Mutating a nanobody against an archaeal HigB family toxin

The target, an archaeal HigB family toxin of a type II toxin-antitoxin system: MEYSLEFDEGWDHYFKKLDKSMKGRVWKKILQLKGNIPSRHLKKGLDFYVSEIGQYRLCYKIDGKKMAKTIYFVGTHKEYEKWLGI

The starting nanobody (VHH): QVQLQESGGGLVQAGGSLRLSCAASGRTSGISIMGWFRQAPGKEREFVAAISSIQNYIKYVDSVKGRFTISRDNSKNTVYLEMNSLKPEDTAVYYCGASKRLTTALDREEVYEYWGQGTQVTVSS

Predicted structure:
Amino acid sequence: MEYSLEFDEGWDHYFKKLDKSMKGRVWKKILQLKGNIPSRHLKKGLDFYVSEIGQYRLCYKIDGKKMAKTIYFVGTHKEYEKWLGI
Amino acid sequence: QVQLQESGGGLVQAGGSLRLSCAASGRTSGISIMGWFRQAPGKEREFVAAISSIQNYIKYVDSVKGRFTISRDNSKNTVYLEMNSLKPEDTAVYYCGASKRLTTALDREEVYEYWGQGTQVTVSS
């Protein structure tokens, strides 16, 4: 079984600014979400899962019934704090 | 509001090549996926290949990998399917599809919101 990846509008705000090599590395990690991998849920009532890719953070939601994960954000740790408003 | 026009179909001998084109016109802003499906007589329509604007993500059906190449010219809102080493079993009507959805599920027919009229490809043995 494999998850489809859906992308929220604006998901790539910071991603599209990466150089080609880093885009490739981050994109490969994003595609790994198609598999059934361990996922860390954010605390404090936020309905997001987060993955760490070195200094990058990838935020998404999981809909297990539809077998879909929706990507909302990817960026550096500093950009992630700004996106969350912390 | 989006029109898709296929071209490039025809009759070709086994082992030959064809290049299909699909041009999108109308309200094309936001199209992220363009792809190809095909339907042979007496069979269900099947996915062939598609390309997404999301990192130029591409998907092929296994039976065409290494023989077919999909590409896109964003300046013309046009997708191409280069078909090489054609076989009689590739004979079908080829349909262009397009979608504004941001998804990797490129092989699911229900993802496609717009369809062309189809172009016949016939591969003789």

The site combined a target strand, Ser4 to Phe7, with a helical surface bearing Trp11, Phe15, Trp27, Leu31 and Lys34. The binder's CDR3 loop hydrogen-bonded along the strand, while its CDR2 loop lay against the aromatic side chains. All structures and outcomes here were computed, and binding was never measured. Numbering runs sequentially along each chain and follows no antibody scheme. Each variant was compared with the working design, the best so far, initially the starting nanobody.

The first variant changed Ser32 to Ala in CDR1, where the serine had no consistent target contact. It ranked far lower, and the binder could not be placed with confidence. The contacts did not explain why.

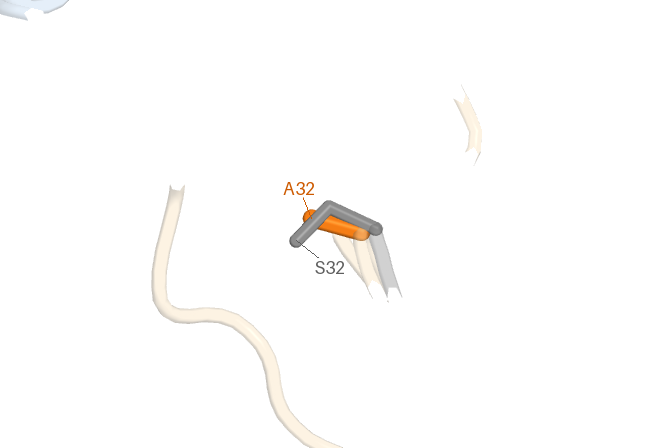
Ser32 to Ala, overlaid on the earlier pose, with the old side chain gray and the new orange; target residues, blue in close-ups, are too distant to appear. Here and below, any dashes link polar atoms that lie close in one sampled model; the text goes by what most predictions agree on, which may be fewer bonds.

Next came Ile54 to Phe, Tyr57 to Trp and Ala105 to Glu. Ile54 had touched target Phe7, Trp11 and Trp27; Tyr57 had met Trp27 and Leu31 and hydrogen-bonded to Lys34; Ala105 had grazed Ser4. The variant was far inferior by the score. No reliable complex emerged, and no single mutation could be blamed.

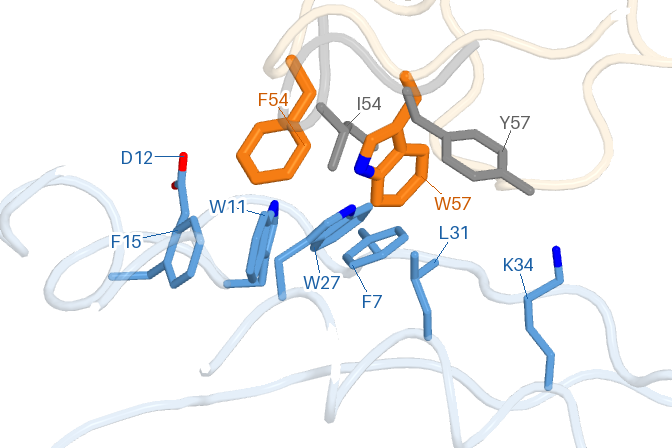
Ile54 to Phe and Tyr57 to Trp, overlaid on the earlier pose near target Phe7, Trp11, Trp27 and Leu31.

Ile54 to Val shortened the side chain lying against target Phe7, Trp11 and Trp27. This variant was predicted to bind more weakly. Valine lost Trp11 and the binder shifted, suggesting that it was too small for this aromatic patch.

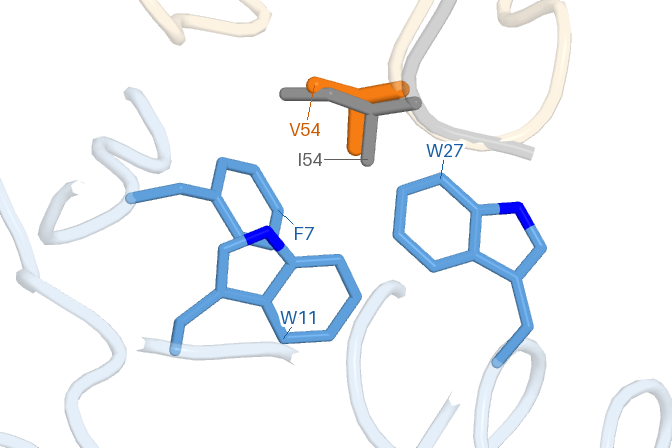
Ile54 to Val beside target Phe7, Trp11 and Trp27.

Ser32 to Ala and Ala105 to Glu were then combined with Gln55 to Tyr. Only the glutamine had made substantial contact, with target Phe15 and Trp27. The variant ranked higher and became the working design. Tyr55 kept both partners, added Lys23 and hydrogen-bonded to the Gly24 backbone. Glu105 lay against target Ser4, bonded to the Leu5 backbone and formed a salt bridge with Lys34. Binder Thr104 gained Trp27 and replaced Tyr57 as a hydrogen-bond partner of Lys34, while losing a bond to Leu5. The broader ring and the charge pair plausibly helped, though their effects were not separated.

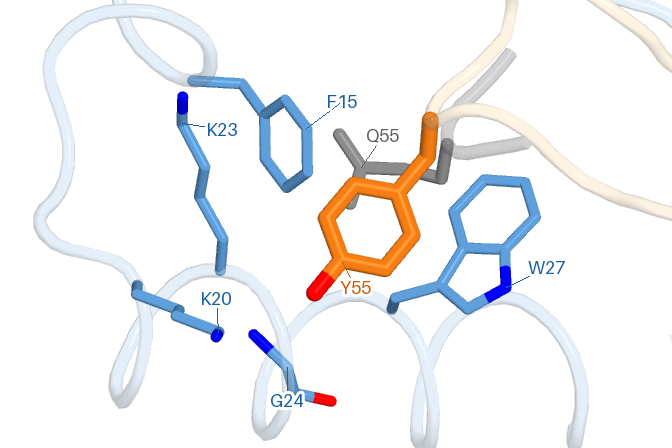
Gln55 to Tyr among target Phe15, Lys23, Gly24 and Trp27.

In CDR3, Leu102 to Val, Thr104 to Tyr and Glu105 to Ser came together. Leu102 and Thr104 had paired with the backbone of target Phe7 and Leu5, and Glu105 with the charge of Lys34. The result was a much poorer predicted binder, with no dependable placement. Crowding beside the strand or loss of the salt bridge may have contributed.

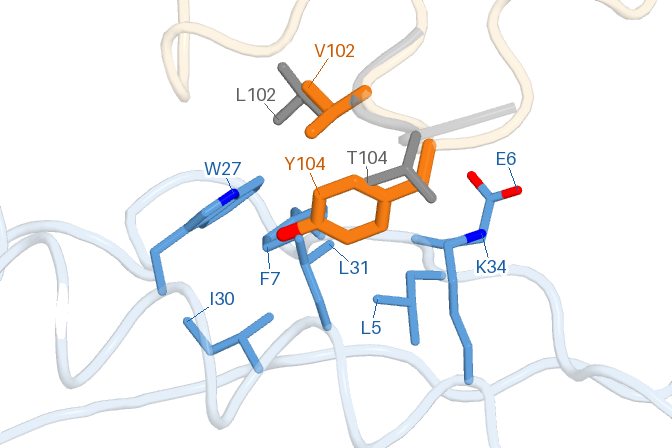
Thr104 to Tyr and Leu102 to Val, overlaid on the earlier pose near target Leu5, Phe7 and Lys34.

Tyr57 to Trp, made alone, enlarged the ring resting on target Trp27 and Leu31. It ranked far lower, and the binding geometry became uncertain. The larger ring may have fitted poorly among the binder residues then surrounding it.

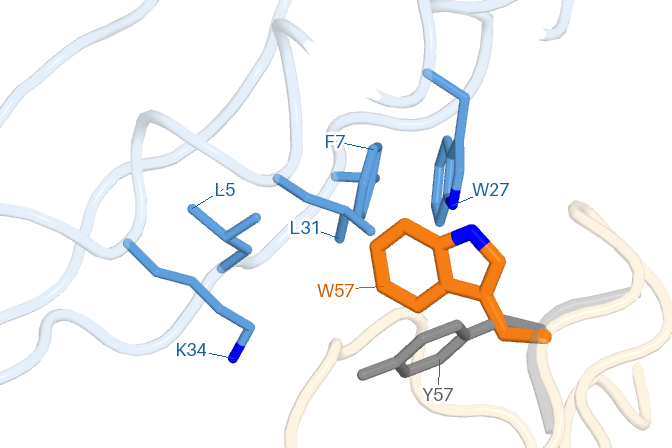
Tyr57 to Trp, overlaid on the earlier pose near target Trp27, Leu31 and Lys34.

Another variant joined Tyr57 to Trp with Ile54 to Phe and Leu102 to Lys. Tyr57 had touched target Trp27 and Leu31, Ile54 Phe7 and Trp27, and Leu102 Phe7. The combination was expected to reduce affinity greatly. It gave no trustworthy complex, as with Trp57 alone, and so revealed little about the other two mutations.

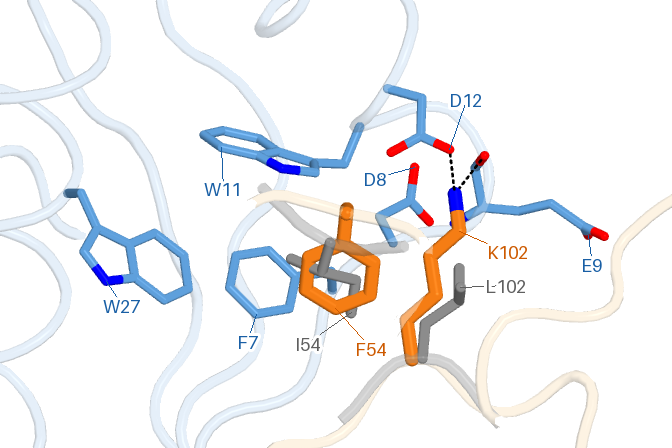
Leu102 to Lys and Ile54 to Phe near target Phe7, Trp11, Asp12 and Trp27.

Tyr57 to Phe, Arg101 to Tyr and Thr104 to Ser followed. Tyr57 had covered target Trp27 and Leu31, Arg101 had formed a salt bridge with Glu6, and Thr104 had nestled against Leu5, Phe7 and Trp27. By the score, this variant was far inferior. Its position was unresolved, but removing the positive charge and the threonine methyl group could both have been costly.

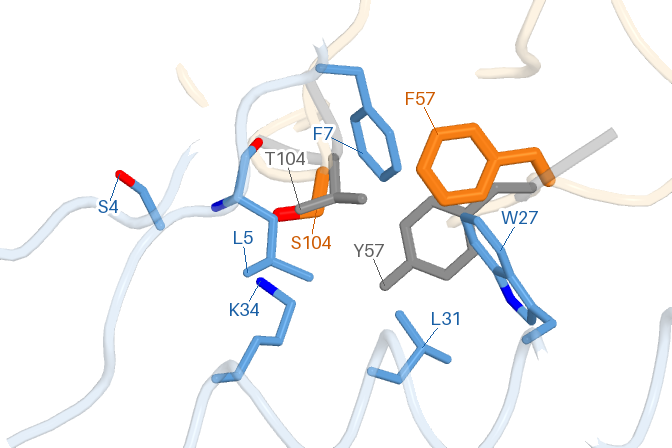
Thr104 to Ser and Tyr57 to Phe, overlaid on the earlier pose near target Leu5, Trp27 and Leu31.

Ser52 to Leu was then tried with Ile54 to Phe and Leu102 to Lys. Ser52 had lacked a stable partner, while Ile54 had touched target Phe7 and Trp27, and Leu102 Phe7. Predicted to bind more tightly, this became the working design. Leu52 reached target Trp27, and Phe54 spanned Phe7, Trp11, Phe15 and Trp27. Lys102 preserved the packing and backbone bond with Phe7, adding a hydrogen bond to the Glu9 backbone and a salt bridge with Asp12. Fuller packing and complementary charge probably outweighed two drawbacks: binder Tyr55 lost its bond to Gly24, and binder Lys59 approached the similarly charged target Lys34.

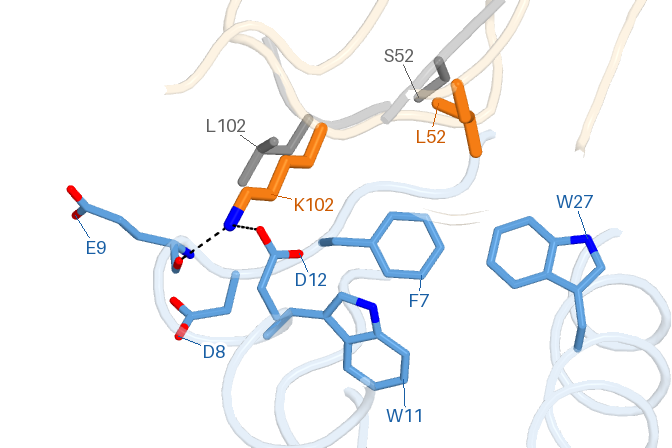
Leu102 to Lys and Ser52 to Leu with target Phe7, Glu9, Asp12 and Trp27.

The next mutations were Leu52 to Ile, Lys59 to Arg and Thr103 to Ile. Leu52 had touched target Trp27, Lys59 had sat near Lys34, and Thr103 had hydrogen-bonded to Glu6 and the Leu5 backbone. The variant ranked far lower. Ile52 retained Trp27 and Arg59 made no lasting contact, but Ile103 merely leaned on Glu6, and binder Phe54 lost Phe15. Removal of the threonine hydroxyl was a likely contributor.

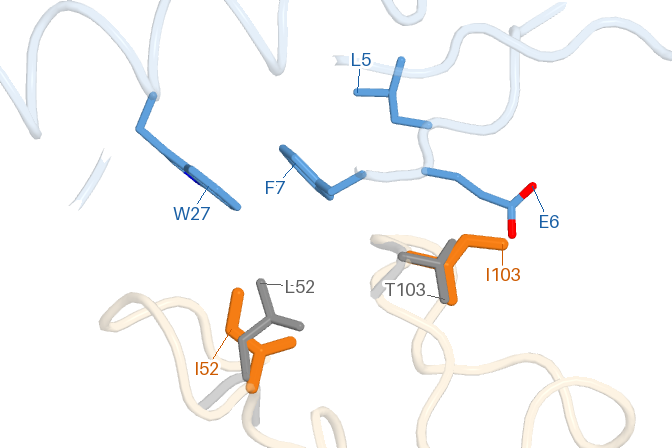
Thr103 to Ile and Leu52 to Ile with target Leu5, Glu6, Phe7 and Trp27.

Tyr55 to Ile replaced the ring contacting target Phe15, Lys23 and Trp27. This made a poorer predicted binder. Isoleucine kept both aromatic partners but missed Lys23, presumably for lack of reach.

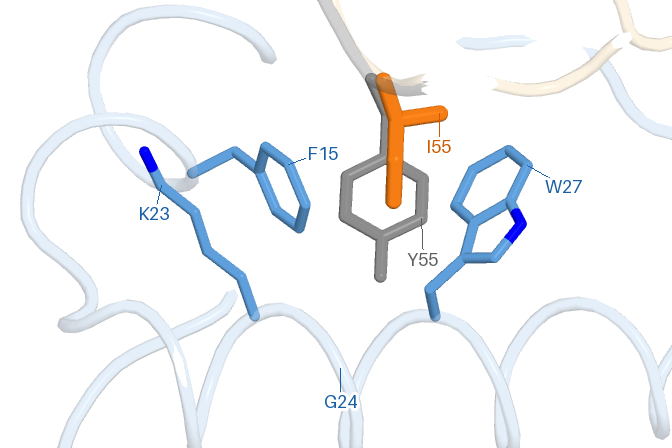
Tyr55 to Ile beside target Phe15, Lys23, Gly24 and Trp27.

Phe54 to Leu altered the residue seated among target Phe7, Trp11, Phe15 and Trp27. The variant was predicted to bind much more weakly. Leucine held only Phe7 and Trp27, and binder Thr104 also lost Trp27. Hydrophobicity alone appeared insufficient without a shape that covered the patch.

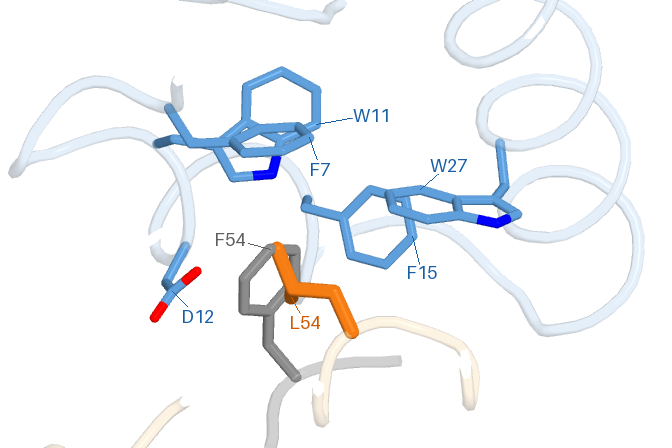
Phe54 to Leu among target Phe7, Trp11, Phe15 and Trp27.

Thr104 to Ser removed a methyl group from a residue that had touched target Leu5, Phe7 and Trp27 and hydrogen-bonded to Lys34. The mutation was expected to reduce affinity. Serine stayed bonded to Leu5 but lost the other partners, suggesting that the methyl both supplied packing and oriented the hydroxyl.

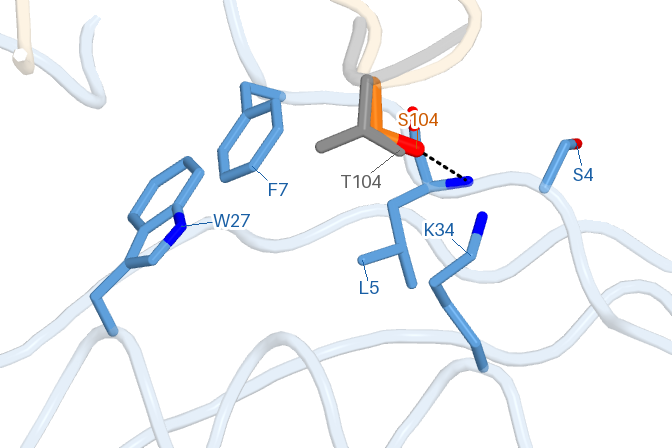
Thr104 to Ser beside target Leu5, Phe7, Trp27 and Lys34.

Tyr55 to Phe, Arg101 to Thr and Lys102 to Arg were made together. Tyr55 had contacted target Phe15, Lys23 and Trp27, while the basic residues had paired with Glu6 and Asp12. This variant was far inferior by the score. Arg102 kept the Asp12 salt bridge without the Glu9 hydrogen bond, Phe55 lost Lys23, and binder Phe54 and Thr104 lost some packing. Target Glu6 lost its bonds to binder positions 101 and 103, which may have loosened CDR3.

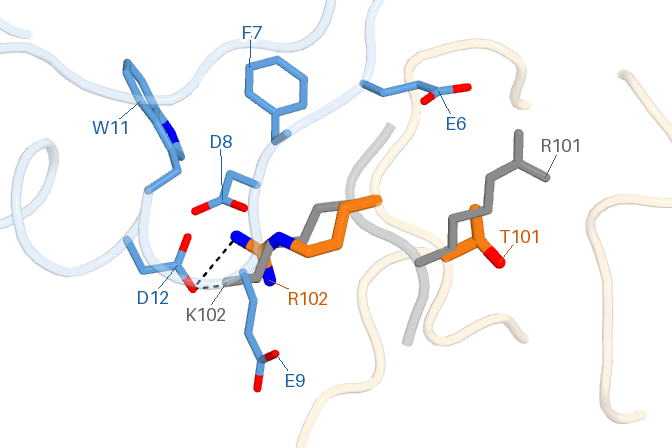
Lys102 to Arg and Arg101 to Thr with target Glu6, Phe7, Glu9 and Asp12.

Tyr57 to Trp was made in the working design that now held Leu52, Phe54 and Lys102, where the tyrosine still rested on target Trp27 and Leu31. The variant was superior by the score and was carried forward. Trp57 touched the same residues, and binder Lys59 no longer sat close to target Lys34. A broader ring or reduced repulsion may have helped. Since this mutation had earlier ranked far lower, its value apparently depended on the intervening changes, although the contacts did not show how.

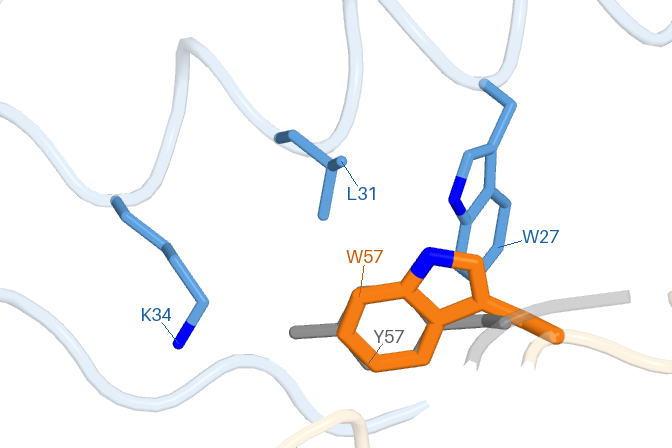
Tyr57 to Trp beside target Trp27, Leu31 and Lys34.

Trp57 to Asn, Arg101 to Ser and Thr103 to Ser introduced smaller side chains. The tryptophan had covered target Trp27 and Leu31, and the other two had bonded to Glu6. The variant ranked far lower and could not be positioned reliably, perhaps because hydrophobic packing and a salt bridge were removed at once.

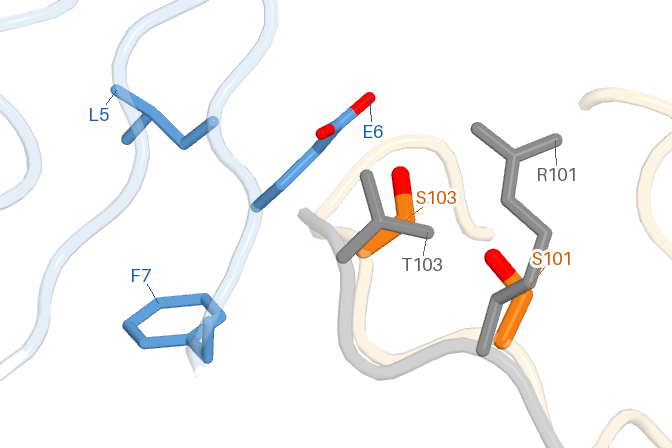
Thr103 to Ser and Arg101 to Ser near target Leu5, Glu6 and Phe7.

Leu52 to Pro, Tyr55 to Phe and Thr104 to Ile each changed a residue touching target Trp27. Much weaker binding was predicted. Pro52 made no regular contact, Phe55 exchanged Lys23 for Ile30, and Ile104 touched Lys34 without a hydrogen bond. Binder Phe54 gained a backbone hydrogen bond to Trp11 but lost Phe15 and Trp27, while Trp57 lost Leu31. Proline may have distorted CDR2, though its effect was not isolated.

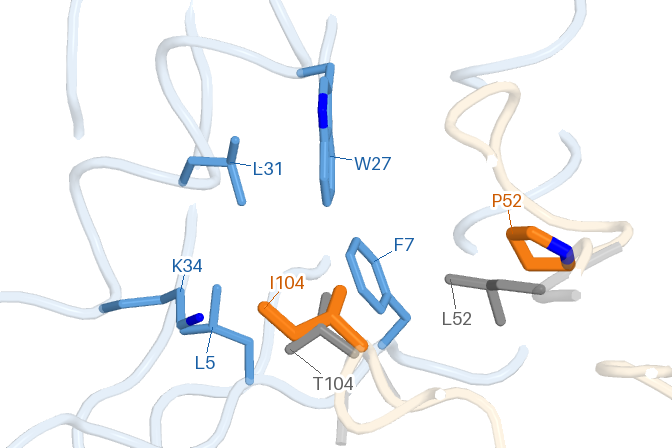
Thr104 to Ile and Leu52 to Pro with target Leu5, Phe7, Trp27 and Lys34.

Phe54 to Ile restored the original residue at the position facing target Phe7, Trp11, Phe15 and Trp27. It was a poorer predicted binder. Isoleucine kept all these partners, and binder Tyr55 added Gly24, so the contacts did not explain the decline. A flat ring may simply have fitted its aromatic neighbours more closely.

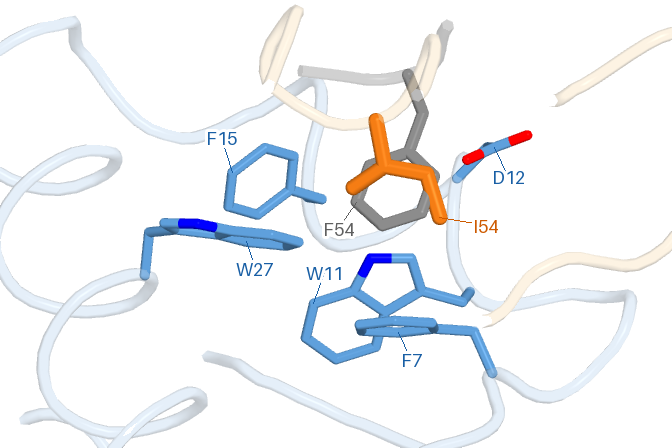
Phe54 to Ile among target Phe7, Trp11, Phe15 and Trp27.

The best design overall ranked far higher than the start and had a confidently predicted interface. It carried Ser32 to Ala, Ser52 to Leu, Ile54 to Phe, Gln55 to Tyr, Tyr57 to Trp, Leu102 to Lys and Ala105 to Glu.

Its sequence: QVQLQESGGGLVQAGGSLRLSCAASGRTSGIAIMGWFRQAPGKEREFVAAILSFYNWIKYVDSVKGRFTISRDNSKNTVYLEMNSLKPEDTAVYYCGASKRKTTELDREEVYEYWGQGTQVTVSS

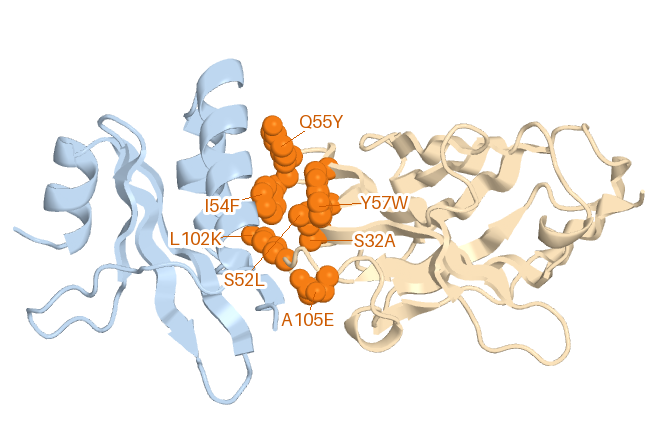
The final complex, with the target pale blue, the binder pale orange and side chains that differ from the start as orange spheres.

Against this target, the predictions favored a hydrophobic CDR2 over the aromatic patch. That meant Leu52 against target Trp27, Phe54 among Phe7, Trp11, Phe15 and Trp27, and Tyr55 reaching Lys23. Binder Trp57 was favored over tyrosine only once Leu52, Phe54 and Lys102 were present, so a mutation rejected in one setting could deserve another try after the binder had changed.

In CDR3, they favored backbone pairing from positions 102 and 104 to the target strand, with threonines at 103 and 104 providing compact, hydrogen-bonding side chains. Complementary charges flanked these: binder Arg101 faced target Glu6, Lys102 faced Asp12, and Glu105 faced Lys34. The clearest interface choices to avoid were aliphatic replacements for the rings at 54 and 55, and serine at 104. Proline at 52, bulky residues at 103 or 104 and loss of Arg101 also appeared unfavorable, although each was tried only alongside other mutations.